Substitutions in an antibody Fv against a Parcubacteria four-helix bundle protein

Target, a four-helix bundle protein from the Parcubacteria group (possibly one domain of it): MRKLYIYVYTIGNKLPKRDKLGIHNYIEKEFLQAFSFLINASLEPKSEKVTSVKKARLQIETLKQLFRTEYEIKVITEKAYLNIELKLQEISKMTNGWLKYLQTQNPLNQN

Starting Fv, heavy and light variable domains: VH: EVQLVESGGGLIQPGGSLRLSCVVSGFNLSYFEMSWIRQAPGKGLEWVSVIAPAGITLYADSVKGRFTISRDSSQNTLYLQMNSLRAEDTAVYYCARFFNIPLAWGQGTLVTVSS VL: DIQMTQSPSPLSASVGDRVTITCQASQDISNDLNWYQQKPGKAPKLLIHDASSLQAGVPSRFSGSGSGTDFTFTISSLQPEDIATYYCQQDYRSRVTFGGGTKVEIK

The site was a largely helical surface, with residues numbered here sequentially along each chain. At the start, the heavy chain's CDR-H1 and CDR-H2 covered target Met94, Trp98, Tyr101 and a hydrophobic stretch from Phe35 to Leu43, while CDR-H3 reached Tyr101 and Gln105. The light chain met the target from Ser42 to Lys46, and acidic residues of the Fv paired with target Lys46 and Lys49.

All structures and changes in binding described here were computed, not measured. Each variant was made from, and compared with, the best design so far, called the parent.

1. Heavy Phe99Gln/light Ser53Lys was predicted to be advantageous and became the parent. In CDR-H3, Phe99 had only grazed target Lys46 and Gln105, whereas Gln99 settled against Lys46, although heavy Asn100 and Ile101 lost their contacts with Gln105. Light position 53, in CDR-L2, made no lasting contact as either residue. A flexible polar side chain may suit the lysine's surroundings better than a ring, but neither substitution was tested alone.

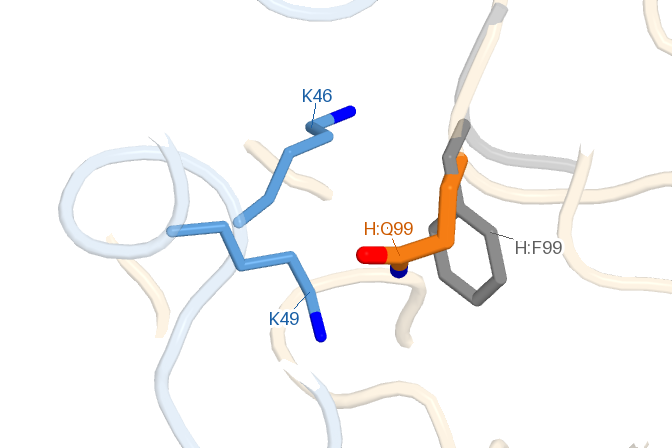
Heavy Phe99Gln near target Lys46 and Lys49, with the old side chain gray, the new one orange and target residues blue. Only one of the repeated predictions is pictured each time, with dashes for its possible hydrogen bonds; the discussion ignores those that don't recur across predictions.

2. Heavy Thr57Lys/light Ser94Arg was predicted to be severely damaging, and the complex could not be modelled reliably. Thr57, in CDR-H2, had no persistent contact, but Ser94, in CDR-L3, had hydrogen-bonded to target Lys49 and the backbone of Ser42. Arginine there would plausibly crowd the site and repel Lys49, though Lys57 may share the blame.

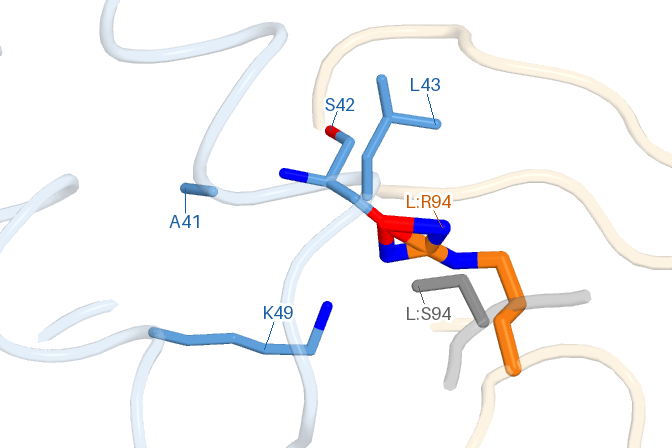
Light Ser94Arg with target Ala41, Ser42, Leu43 and Lys49.

3. For heavy Pro53Leu, the prediction was highly damaging. The CDR-H2 proline had nestled against target Met94 and Trp98, and with leucine no dependable binding geometry emerged. Leucine is also hydrophobic, so the position probably needed proline's compact shape or its restraint on the backbone.

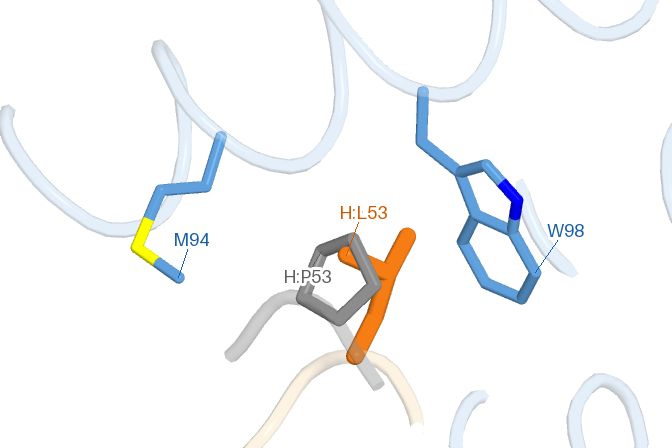
Heavy Pro53Leu with target Met94 and Trp98.

4. Heavy Pro53Ile was predicted to be very damaging too, and left the Fv's placement uncertain. Isoleucine branches closer to the backbone than leucine does, but this different shape appeared no better a replacement for the proline ring against target Met94 and Trp98.

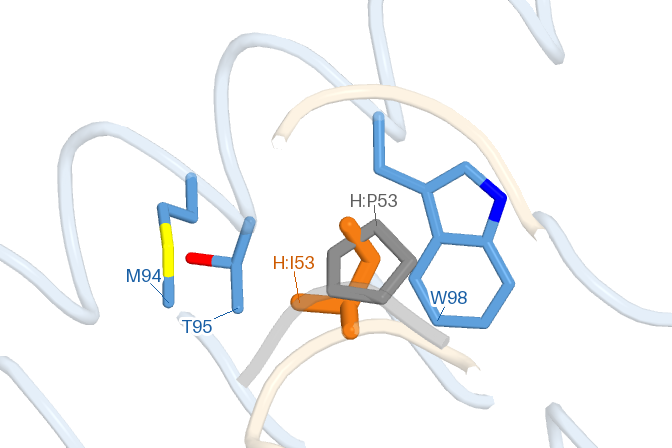
Heavy Pro53Ile with target Met94, Thr95 and Trp98.

5. Heavy Arg97Lys was predicted to be damaging. Arg97, at the base of CDR-H3, had no stable contact with the target. Lys97 brushed target Leu108, while heavy Gln99 lost its contact with Lys46. Since the charge was unchanged, arginine's broader hydrogen-bonding group may have been helping to shape the loop.

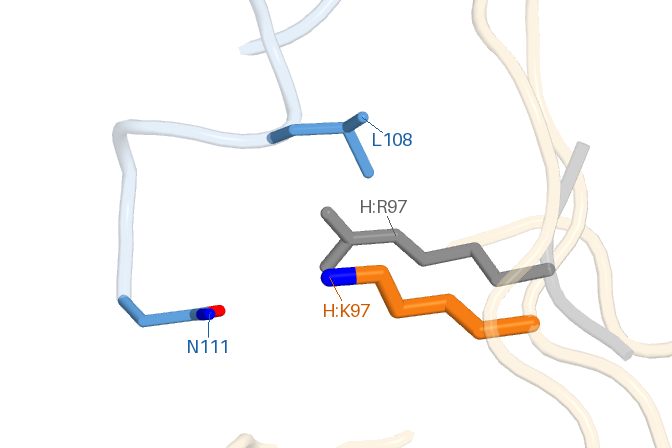
Heavy Arg97Lys with target Leu108 and Asn111.

6. Heavy Pro53Tyr/Gln99Glu came out as strongly damaging in the prediction, with no trustworthy model of the complex. Glutamate might have complemented target Lys46, which Gln99 had touched, but its effect could not be separated from that of a large ring beside target Met94 and Trp98. Given the earlier results, losing the proline could account for the outcome.

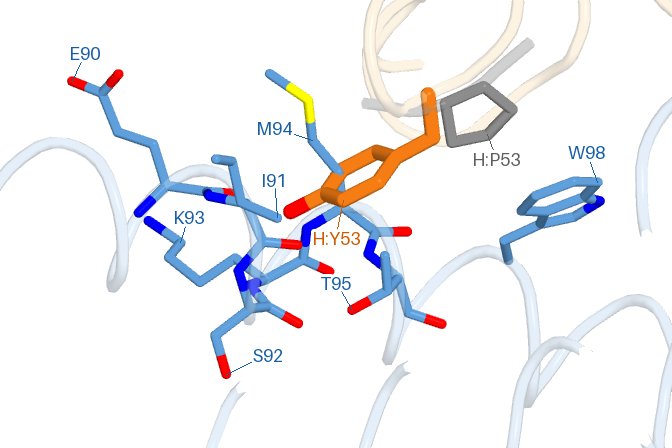
Heavy Pro53Tyr, laid onto the parent's pose, with target residues Glu90 to Thr95 and Trp98.

7. Heavy Ser30Thr/Pro53Met was predicted to be very damaging and gave no convincing bound arrangement. Ser30, in CDR-H1, had lain at the margin of target Met94, where threonine would add a methyl group. Pro53 was again the likelier source of the loss, suggesting that even a flexible hydrophobic chain could not stand in for it.

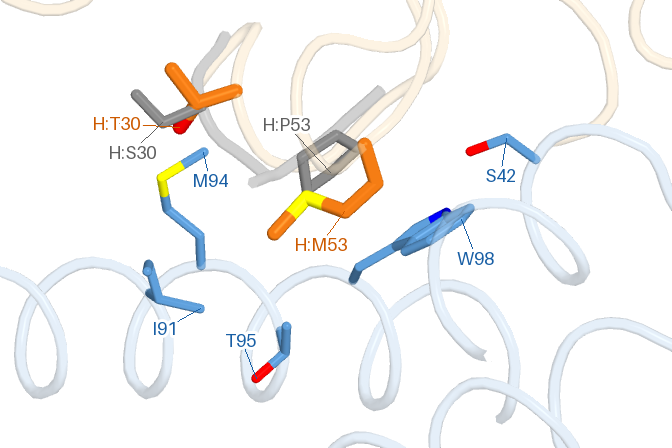
Heavy Ser30Thr/Pro53Met with target Ser42, Ile91, Met94, Thr95 and Trp98.

8. A large, damaging effect was predicted for heavy Tyr31Arg/light Asp32Glu. In CDR-H1, Tyr31 had spread across target Met94, Gly97 and Tyr101, whereas arginine retained only Gly97. Heavy Gln99 also lost its contact with target Lys46, and heavy Asn100 its hydrogen bond to the Tyr101 backbone. Glu32, in CDR-L1, kept the salt bridge to Lys46 and added side-chain contact with it, so the missing aromatic ring seemed the more probable cause.

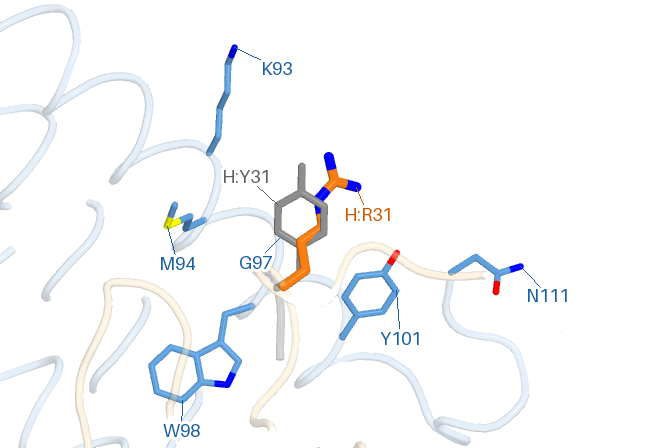
Heavy Tyr31Arg with target Lys93, Met94, Gly97, Trp98, Tyr101 and Asn111.

9. Heavy Ser30Gly was predicted to be advantageous and was carried forward in the new parent. Serine and glycine both just skimmed target Met94, so the contacts did not explain the gain. Glycine permits more backbone conformations and may have eased the fit of CDR-H1 next to heavy Tyr31.

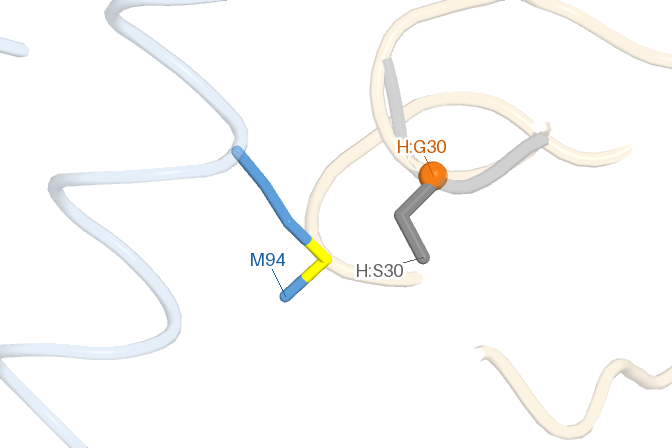
Heavy Ser30Gly with target Met94.

10. Heavy Glu33Gln/light Tyr92Asp was predicted to be highly damaging. Gln33, in CDR-H1, still rested against target Trp98 but, being neutral, lost the salt bridge to Lys49. Asp92, in CDR-L3, preserved tyrosine's contact with target Pro45 and its backbone hydrogen bond with Lys46, although neighbouring light Arg93 lost its bond to the Leu43 backbone. Either the broken charge pair or a disturbed CDR-L3 could have been responsible.

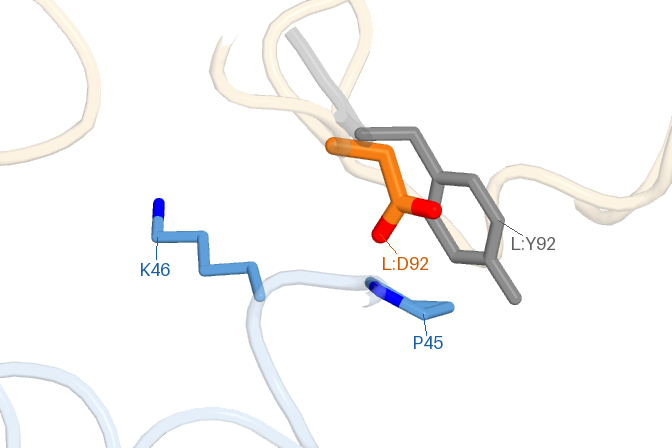
Light Tyr92Asp with target Pro45 and Lys46.

11. With heavy Gly30Ser/Tyr31His, the predicted effect was severely damaging. Restoring serine undid the earlier favorable substitution while keeping the faint contact with target Met94. Tyr31 had covered target Lys93, Met94, Gly97 and Tyr101, but histidine reached only Gly97. Heavy Ala54 also traded a backbone hydrogen bond with target Met1 for contact with Leu38. Both substitutions probably contributed, with the smaller, more polar ring seeming to cover the helix as poorly as arginine had.

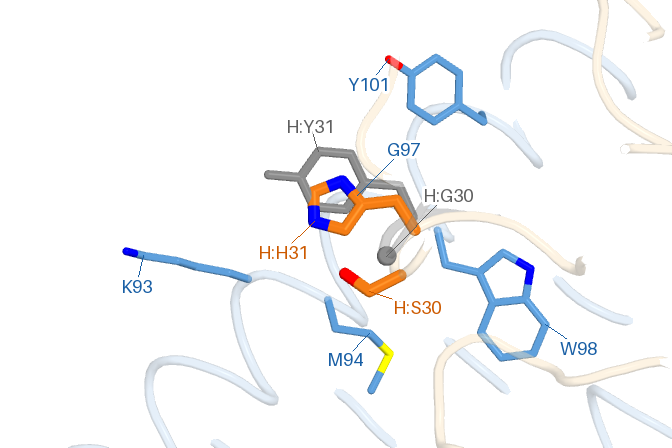
Heavy Gly30Ser/Tyr31His with target Lys93, Met94, Gly97, Trp98 and Tyr101.

12. Light Asp91Asn was predicted to be damaging. This CDR-L3 aspartate had formed a salt bridge with target Lys46 in the starting design, though it made only glancing contact in the parent. Asparagine made no consistent contact. Because the two are nearly the same shape, the loss pointed to the negative charge, which can attract a lysine even without close contact.

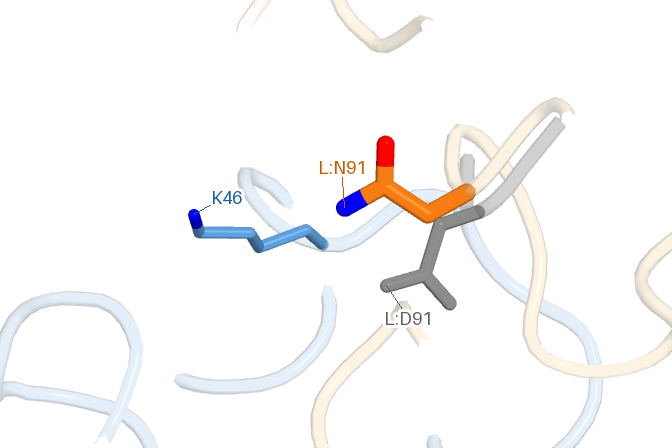
Light Asp91Asn with target Lys46.

13. Heavy Phe27Tyr/light Asp32Pro was predicted to be advantageous, and both substitutions passed into the parent. Neither aromatic residue at heavy position 27, in CDR-H1, engaged the target. Light Pro32 gave up the aspartate's salt bridge to target Lys46 and formed nothing lasting in its place. The contacts offered no reason for the gain; a change in the shape or stiffness of either loop was possible.

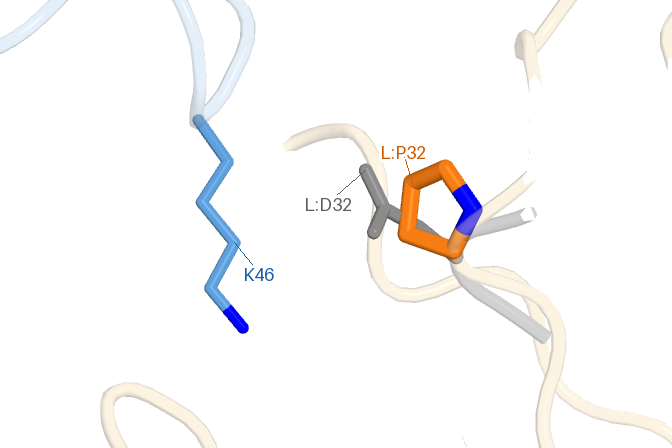
Light Asp32Pro with target Lys46.

14. Heavy Leu103Ile/light Arg93Gly was predicted to be strongly damaging. Heavy position 103, in CDR-H3, stayed clear of the target, while heavy Asn100 gained contact with target Pro107. Light Arg93 had hydrogen-bonded to the target Leu43 backbone and leaned on Pro45, but glycine only brushed Glu44, Pro45 and Lys46. Losing that long side chain, and perhaps loosening CDR-L3, was the likelier explanation.

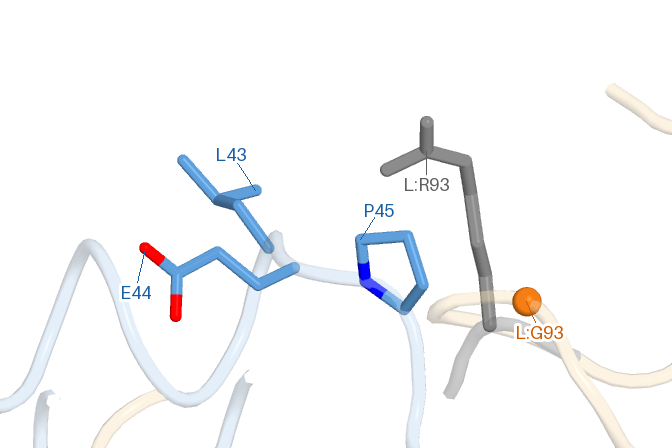
Light Arg93Gly with target Leu43, Glu44 and Pro45.

15. Heavy Leu103Tyr was predicted to be tolerated, with essentially no change, and the parent was retained. Tyrosine formed a hydrogen bond to target Lys46 that leucine could not make. However, heavy Gln99 lost the hydrogen bond to target Trp98 and the contact with Leu102 that it had in this parent, so gain and loss may have cancelled.

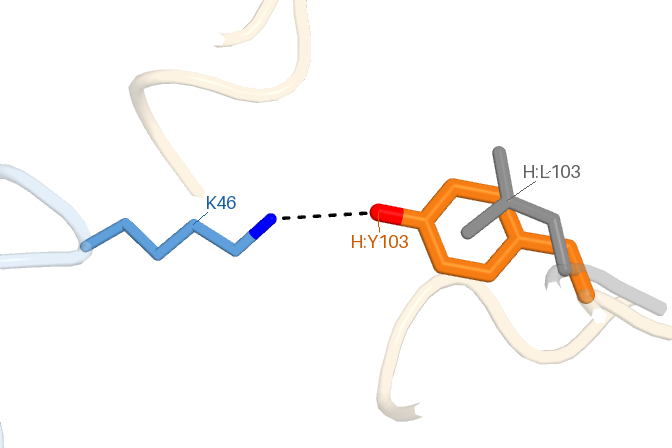
Heavy Leu103Tyr with target Lys46.

The best design overall was variant 13, combining heavy Phe27Tyr/Ser30Gly/Phe99Gln with light Asp32Pro/Ser53Lys. It was predicted to bind far better than the starting Fv, and its interface was modelled with confidence.

Final Fv: VH: EVQLVESGGGLIQPGGSLRLSCVVSGYNLGYFEMSWIRQAPGKGLEWVSVIAPAGITLYADSVKGRFTISRDSSQNTLYLQMNSLRAEDTAVYYCARFQNIPLAWGQGTLVTVSS VL: DIQMTQSPSPLSASVGDRVTITCQASQDISNPLNWYQQKPGKAPKLLIHDASKLQAGVPSRFSGSGSGTDFTFTISSLQPEDIATYYCQQDYRSRVTFGGGTKVEIK

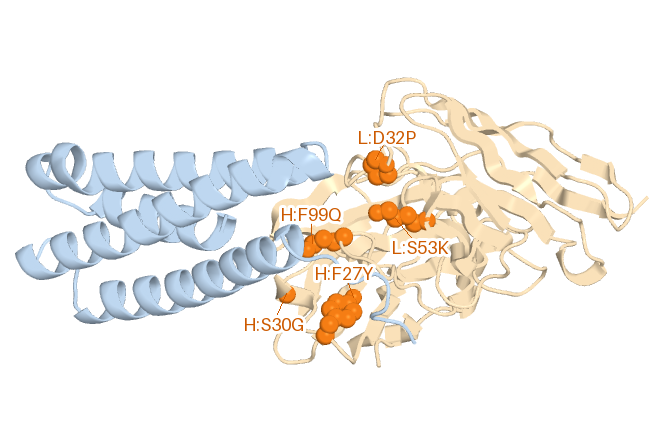
The whole final complex, with the target pale blue, the Fv pale orange and side chains that differ from the start as orange spheres.

Against the target surface around Met94, Trp98 and Tyr101, the predictions favored a broad aromatic tyrosine at heavy 31, a compact proline at heavy 53 and glycine at heavy 30. Heavy Gln99, introduced alongside light Lys53, ended up supplying a hydrogen bond to target Trp98. Heavy Phe32, Ala52, Ile56 and Leu58 added nonpolar contact, and heavy Asn100 bonded to the target backbone, but these positions were never varied.

Around target Lys46 and Lys49, the predictions favored a negative charge at light 91 and, less certainly, at heavy 33, whereas the charge at light 32 was dispensable in the pair tested. Along target Ser42 to Lys46, they favored keeping light Tyr92 and Arg93 and the small hydroxyl side chain of light Ser94, although each was changed only in a pair.

The predictions argued against larger side chains at heavy 53, arginine or histidine at heavy 31, neutralizing the acids at light 91 and heavy 33, arginine at light 94, and even the conservative exchange of heavy Arg97 for lysine.